Designing a minibinder against a citrus Bet v I/Major latex protein domain

The surface this binder covers is built from the target's strands, helices and connecting loops, and it mixes aliphatic and aromatic side chains with polar ones. The target is a Bet v I/Major latex protein domain-containing protein from Citrus, and the binder is a helical miniprotein of 69 residues.

Target sequence: MGVSSSAQELKSAIAPLRMFKALILDANNILPNLLPQFIKSLDRVLDAGGAGSVEQINFAEGSEYKYAKHKHQIDEVDEKNLMCKYAMIEGDALIDSLSKQLMRSNFEAAGDGGCICKTTINYHTYRQL

Starting binder: MEELEKIKKEVQEEAKKIFDANLKELREKDPSAEIDEYEFEIARIALGIILFKLSNGKVIKEFLEILEQ

Here is the predicted structure of the unmutated complex.
Amino acid sequence: MGVSSSAQELKSAIAPLRMFKALILDANNILPNLLPQFIKSLDRVLDAGGAGSVEQINFAEGSEYKYAKHKHQIDEVDEKNLMCKYAMIEGDALIDSLSKQLMRSNFEAAGDGGCICKTTINYHTYRQL
Amino acid sequence: MEELEKIKKEVQEEAKKIFDANLKELREKDPSAEIDEYEFEIARIALGIILFKLSNGKVIKEFLEILEQ
């Protein structure tokens, strides 16, 4: 079994708490209205009020991604530290050789009132690469 | 590692193109509507994150296919 990692950082002038609320807590109500040509809906196919919830992104009909599947289970929501952990349970990123894909999103202060949005993806495989 | 960083940069560029087209469509639908800085930034960051997740699956899949040759 092998492990690989990839990370992304994006910077914004919006404060970390506001970013976390919009992207983690309220995304299903906000994103389809802000990105109507990309996101059709974000469905909570299982709503456990936080951790344990399962969410699915349905992409817009006119998008290149209209047939893509993206479903993940929320494993941890830490509002104090502005962090969310989740696992992809259905999606094009899951191939037969992957045992799981674990994701972590953190929202940290940038020092100027803004936010550094960090996303880390860890890949676990059944075979050695 | 240089290949993965190149793909991350391409994802950010693709995100910008999709975002710009999306913003243009929203303004054409309602020319009097204003999108404030908060909404602009939420949309930009969300798109970047979602495409990052989607593209990493493509990277891993392509890598594994190369190994099977």

All structures and binding effects here are computed and still await experimental testing. Each round makes swaps in the current lead, the best binder so far, which at first is the starting design.

In round 1, should Glu14→Thr + Glu39→Met be made, predicted recognition of the target stays about the same. Binder Glu14 hydrogen-bonds to target Tyr65 but lies near the like charge of target Glu64. Threonine hardly reaches either, so the lost bond and the relieved repulsion may cancel. Binder position 39 rests against target Leu34 with either side chain.

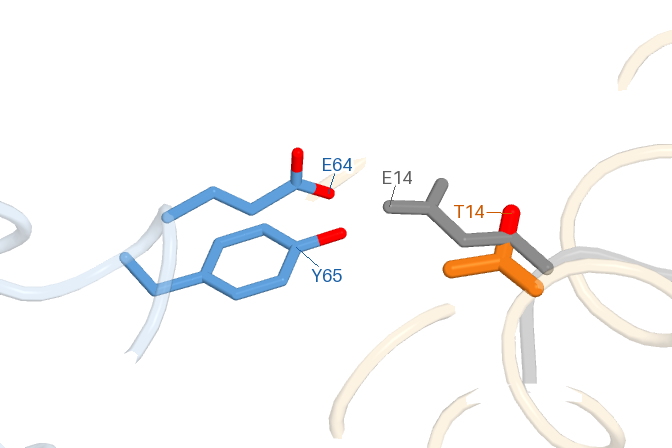
Glu14→Thr beside target Glu64 and Tyr65, with the old side chain gray, the new one orange and target residues blue. Dashes in these pictures mark polar contacts in a single prediction; the discussion ignores those that don't recur across predictions.

Round 2 tries Leu51→Lys + Glu68→Trp, and modelled binding is essentially unchanged. In the binder's second helix, Lys51 keeps leucine's contacts with target Phe38 and Tyr65, adding a hydrogen bond to that tyrosine and a salt bridge to target Glu64. Binder Trp68 reaches target Arg127. The cost of partly burying a charge may offset these gains.

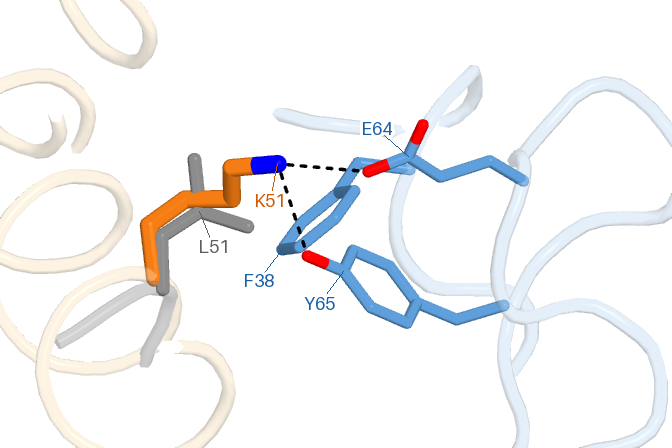
Leu51→Lys with target Phe38, Glu64 and Tyr65.

In round 3, the Lys53→Glu + Glu62→Asn variant is predicted to associate more readily, and it becomes the current lead. Binder Glu53 retains lysine's contacts with target Tyr86 and Met103, now hydrogen-bonds to target His70, and gains a backbone hydrogen bond to target Gln101. Binder position 62 makes no lasting contact either way, so a better polar match at 53 is the likelier cause, though neither swap is tested alone.

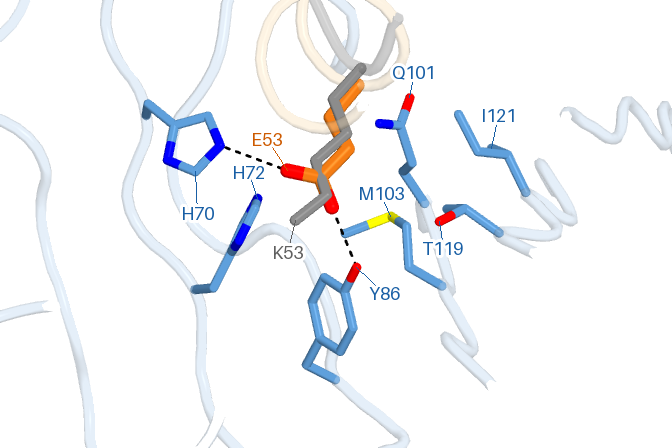
Lys53→Glu among target His70, Tyr86, Gln101 and Met103.

With Ile49→Met + Leu64→Tyr in round 4, the binder is expected to hold the target about as firmly. Binder Ile49 only grazes its target neighbours, whereas the longer methionine reaches target Phe107. Binder Tyr64 keeps target Leu129 but lets go of Ile95, so hydrophobic contact may simply be moving from one place to another.

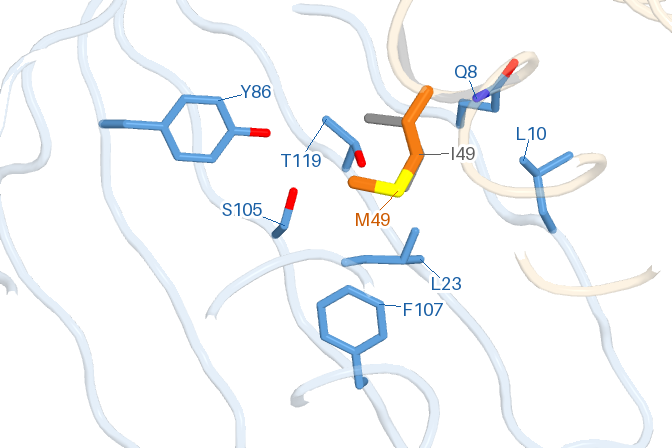
Ile49→Met near target Leu10, Leu23, Tyr86 and Phe107.

Round 5 sets Gln12→Glu + Lys29→Gln against the current lead, and the two are computed to be roughly equivalent. Gln12, in the binder's first helix, merely brushes target Gln8, and glutamate finds no stable partner. Binder loop position 29 has none before or after, so little changes at the interface.

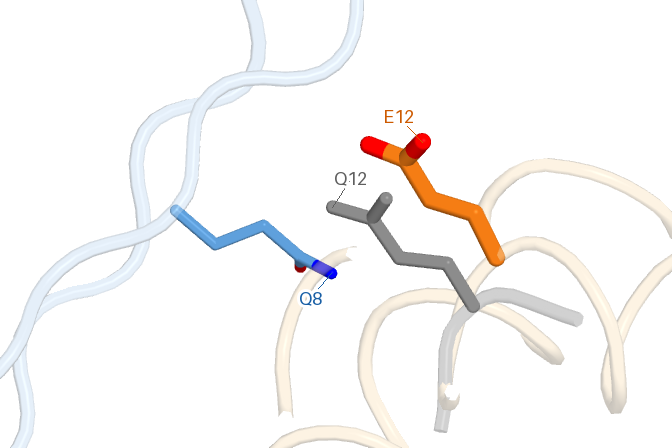
Gln12→Glu beside target Gln8.

Should Gln12→Ala + Ala43→Tyr be made, as in round 6, predicted recognition deteriorates. Binder position 12 has little contact to lose. Binder Tyr43 lies against target Leu34 and Leu35 just as alanine does, but nearby binder Ala46 and Ile50 lose target Leu31 and Ile57, respectively. The large ring plausibly props the second helix away from the surface.

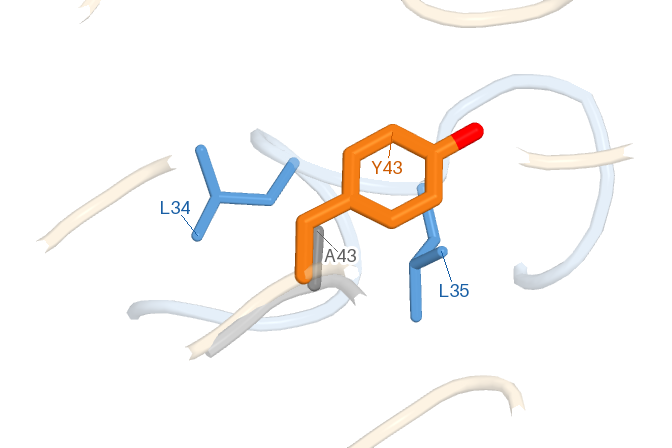
Ala43→Tyr with target Leu34 and Leu35.

As for round 7, the Glu41→Gly + Ile45→Met variant is about unchanged in predicted binding. Glycine gives up binder Glu41's hydrogen bond to target Ser12 and most of its contact with Ile14. Binder Met45 occupies much the same hydrophobic site as isoleucine, formed by target Leu10, Met19, Leu23 and Cys117. Either the bond is dispensable or the second swap compensates.

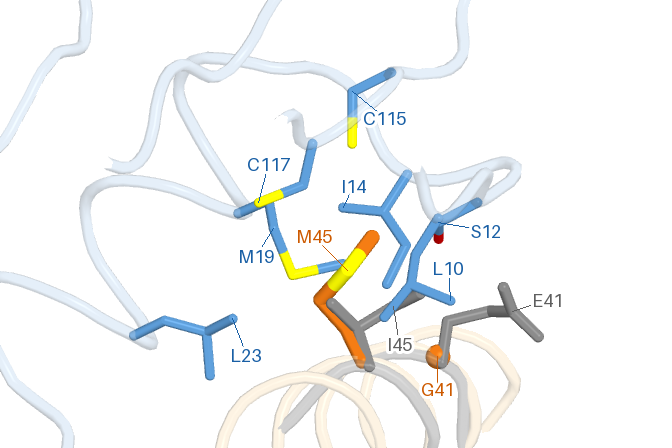
Glu41→Gly + Ile45→Met among target Leu10, Ser12, Ile14, Met19, Leu23 and Cys117.

In round 8, the Gly57→Ala variant is modelled as associating more readily, and it takes over as the current lead. Glycine scarcely meets target Ala93, while alanine nestles against target Met88 and Ala93 and makes a backbone hydrogen bond to Gln101. Some first-helix contacts are lost, but this lone swap earns the credit. Its methyl group probably fills a small gap, and alanine also favors a helix more than glycine does.

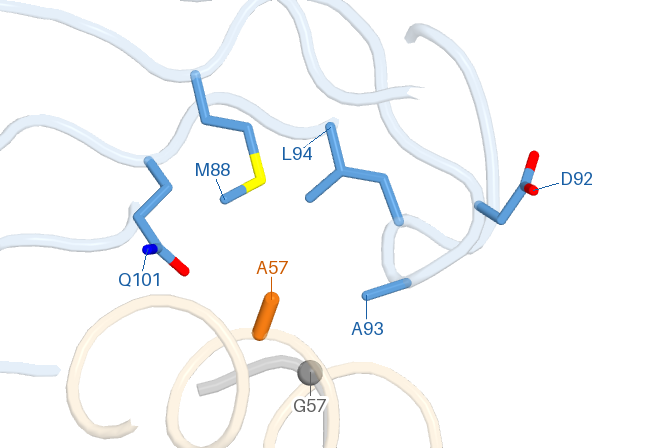
Gly57→Ala near target Met88, Ala93 and Gln101.

With Glu41→Thr in round 9, the binder is predicted to hold the target far less firmly. Threonine still touches target Ser12 and Ile14 but lacks the hydrogen bond to Ser12, and binder Ala57 loses its bond to target Gln101. Glycine also lacks the Ser12 bond and is tolerated alongside Met45, so that loss is an incomplete explanation. Threonine's branching close to the backbone may fit this helical position poorly.

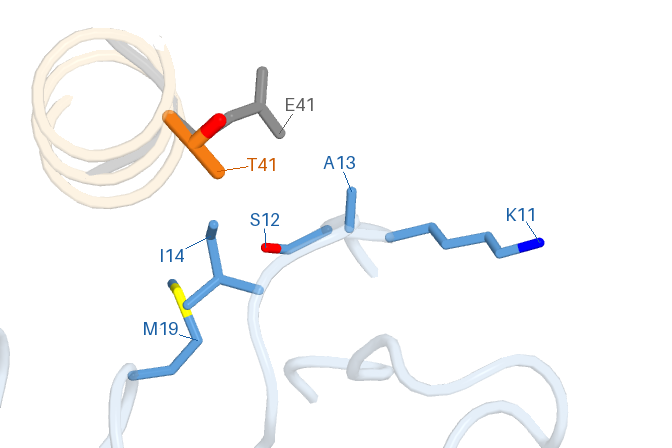
Glu41→Thr beside target Ser12, Ile14 and Met19.

Round 10 compares Leu64→Tyr + Ile66→Trp with the current lead, and the computed result is worse. Binder Tyr64 leaves target Ile95 for Ser97, Thr125 and Arg127, hydrogen-bonding to the threonine, while binder Trp66 finds no partner. Binder Glu53 loses target Met103, and binder Ala57 its bond to target Gln101. Since Tyr64 is tolerated in round 4, it cannot simply take the blame.

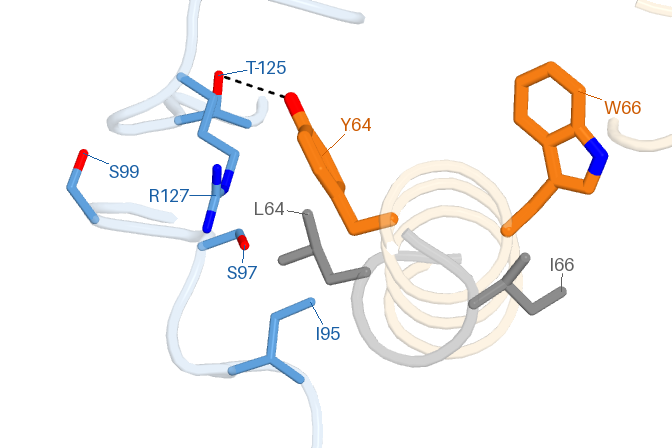
Leu64→Tyr + Ile66→Trp with target Ile95, Ser97, Thr125 and Arg127.

In round 11, should Asn22→Leu + Tyr38→Phe be made, predicted recognition improves, and both swaps enter the current lead. Binder position 22 still leans on target Phe38, and the binder's own residue 38 still lies against target Ile14 and Arg18. Both swaps remove polar groups, which may make these contacts cheaper to bury. Farther away, binder Asn56 gains a hydrogen bond to target Gln101. The share due to each swap is unknown.

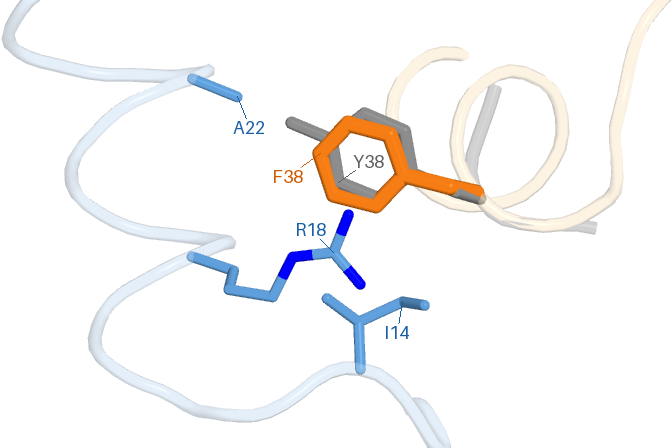
Tyr38→Phe near target Ile14, Arg18 and Ala22.

With Ile42→Val + Ile60→Arg in round 12, the modelled grip on the target is much weaker. The smaller binder Val42 keeps target Ala22 and Leu34 but trades Met19 for Leu23. Binder position 60 shifts from target Tyr123 to Ile95, and binder Asn56 loses its hydrogen bond to target Ser6. Shrinking one hydrophobic anchor while charging another probably loosens the helix at two points.

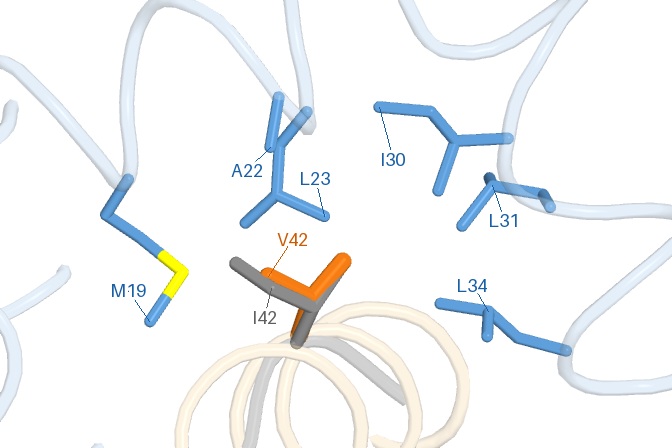
Ile42→Val among target Met19, Ala22, Leu23 and Leu34.

Round 13 tests Ile60→Arg alone against the current lead, and the prediction is worse. Arginine here stays on target Tyr123, but binder Asn56 loses target Gln101 and binder Glu65 loses target Ile95. A long, charged side chain seems to disturb its neighbours. The drop is smaller than in round 12, suggesting that Val42 adds harm of its own there.

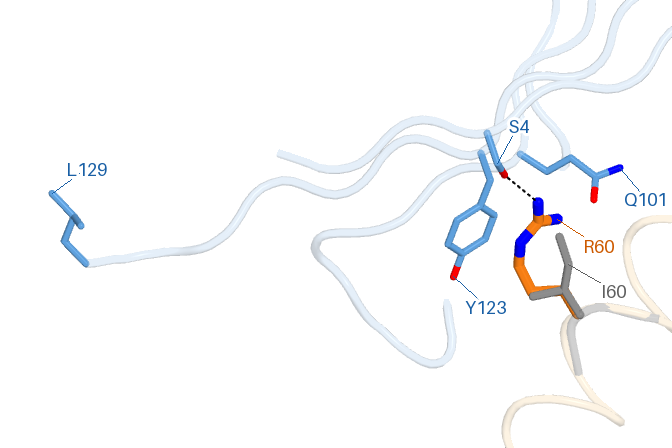
Ile60→Arg with target Gln101, Tyr123 and Leu129.

Should Glu65→Tyr be made, as in round 14, recognition is expected to continue much as before. Binder Glu65 touches target Ile95, whereas the tyrosine makes no persistent contact. That peripheral interaction apparently contributes little.

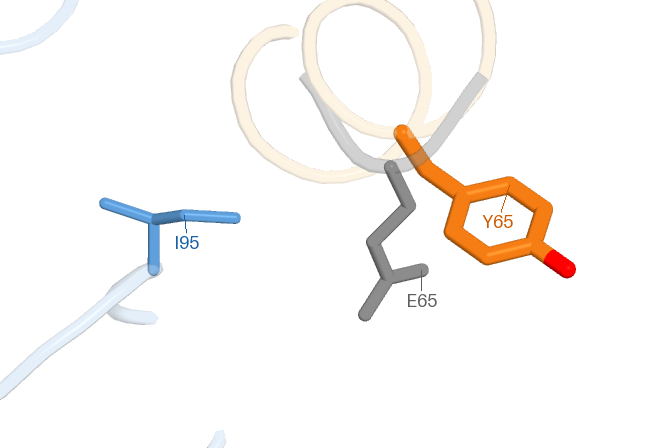
Glu65→Tyr beside target Ile95.

Round 15 brings Ala57→Leu, and predicted binding is impaired. Leucine reaches target Met88 and Glu90 but gives up Ala93 and the backbone bond to Gln101. Binder Asn56 also loses target Gln101, and binder Lys61 loses its hydrogen bond to the backbone of target Asp92. A space that suits a methyl group appears too tight for leucine.

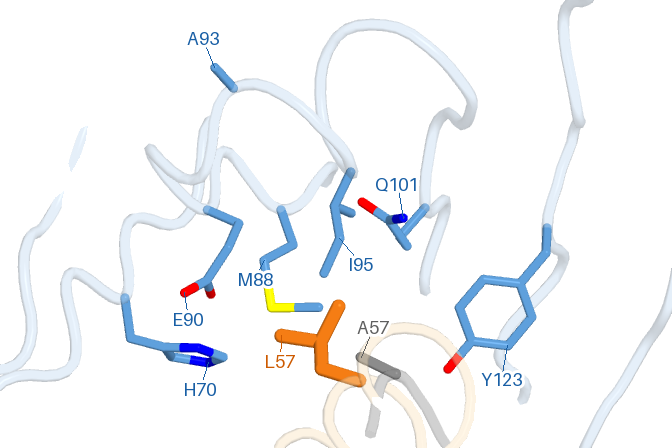
Ala57→Leu among target Met88, Glu90, Ala93 and Gln101.

In round 16, the Ala57→Met + Leu64→Trp variant is computed to associate less readily. Binder Met57 meets target Met88 but, like leucine, forfeits Ala93 and Gln101. Binder Trp64 exchanges target Ile95, Arg127 and Leu129 for Leu98, and the salt bridge from binder Glu68 to target Arg127 disappears. Crowding at 57 would agree with round 15, although either enlargement could contribute.

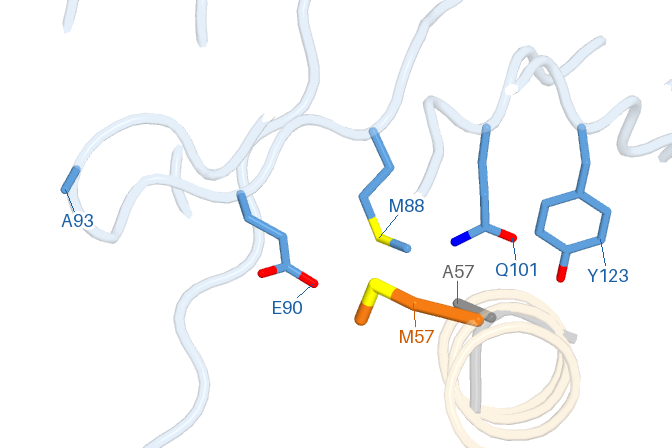
Ala57→Met near target Met88, Ala93 and Gln101.

With Lys58→Gln + Phe63→His in round 17, the binder is predicted to hold on about as firmly. Binder Gln58 turns a glancing contact with target Tyr67 into a hydrogen bond, while binder position 63 stays out of the interface. The new bond may be worth little more than the bonds to water it replaces.

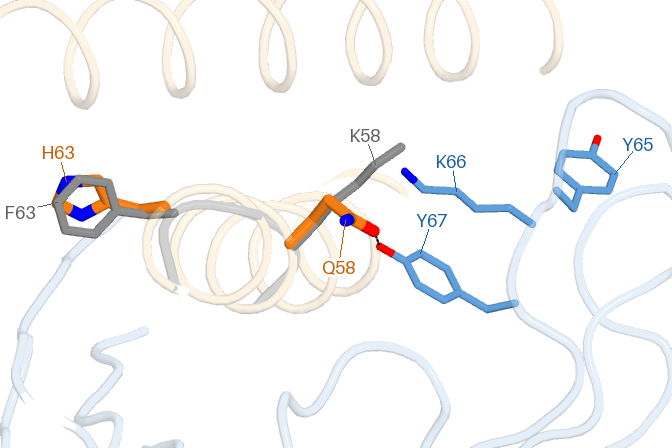
Lys58→Gln + Phe63→His with target Tyr65, Lys66 and Tyr67.

Round 18 weighs Glu53→Tyr + Lys58→Val against the current lead, and modelled binding is worse. Binder Tyr53 contacts target Tyr86, Met88 and Met103 but lacks glutamate's hydrogen bond to Tyr86. Binder Val58 settles on target Tyr67, while binder Ile50 and Asn56 lose target Phe59 and Gln101, respectively. The ring may disrupt the local polar network, though its effect is not separated from the valine's.

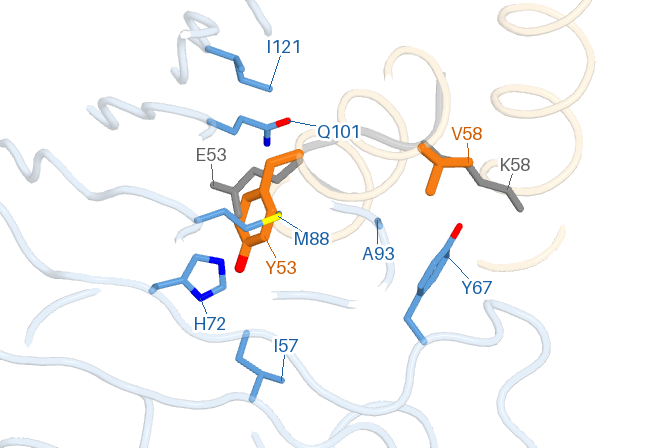
Glu53→Tyr + Lys58→Val among target Tyr67, His72, Met88, Gln101 and Ile121.

The best design overall is the lead from round 11, carrying Asn22→Leu + Tyr38→Phe + Lys53→Glu + Gly57→Ala + Glu62→Asn. Its predicted binding is far better than that of the starting design.

Final binder: MEELEKIKKEVQEEAKKIFDALLKELREKDPSAEIDEFEFEIARIALGIILFELSNAKVIKNFLEILEQ

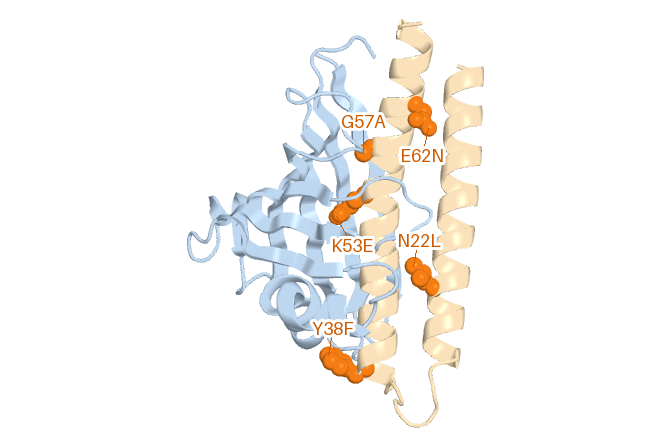
The whole final complex, with the target pale blue, the binder pale orange and the side chains that differ from the start as orange spheres.

For this target, the predictions favor a long, largely hydrophobic face on the binder's second helix. Binder Phe38, Ile42, Ala43, Ile45 and Ala46 cover the region around target Ile14, Met19, Leu31 and Leu34. Binder Leu47, Ile50, Leu51 and Leu54, helped by Ile18 and Leu22 from the first helix, meet the aromatic patch of target Phe38, Phe59 and Tyr65. Binder Phe52 and Ile60 lie on the target's strands, and binder Leu64 on its loops. Within this face, the favored polar residues are binder Glu41, Glu53 and Asn56, whose hydrogen-bond partners include target Ser12, Tyr86 and Gln101, respectively.

The predictions also favor a close match in size, most clearly at binder position 57, where alanine does better than either glycine or leucine. Single swaps argue against threonine at 41 and arginine at 60. Paired swaps suggest, less certainly, avoiding large rings at 43 and 53, valine at 42, methionine at 57 and tryptophan at 64. Extra polar bonds from binder positions 51 and 58 bring no evident predicted gain in the pairs tried, so the better prospect is a side chain that fits its space and leaves neighbouring contacts intact.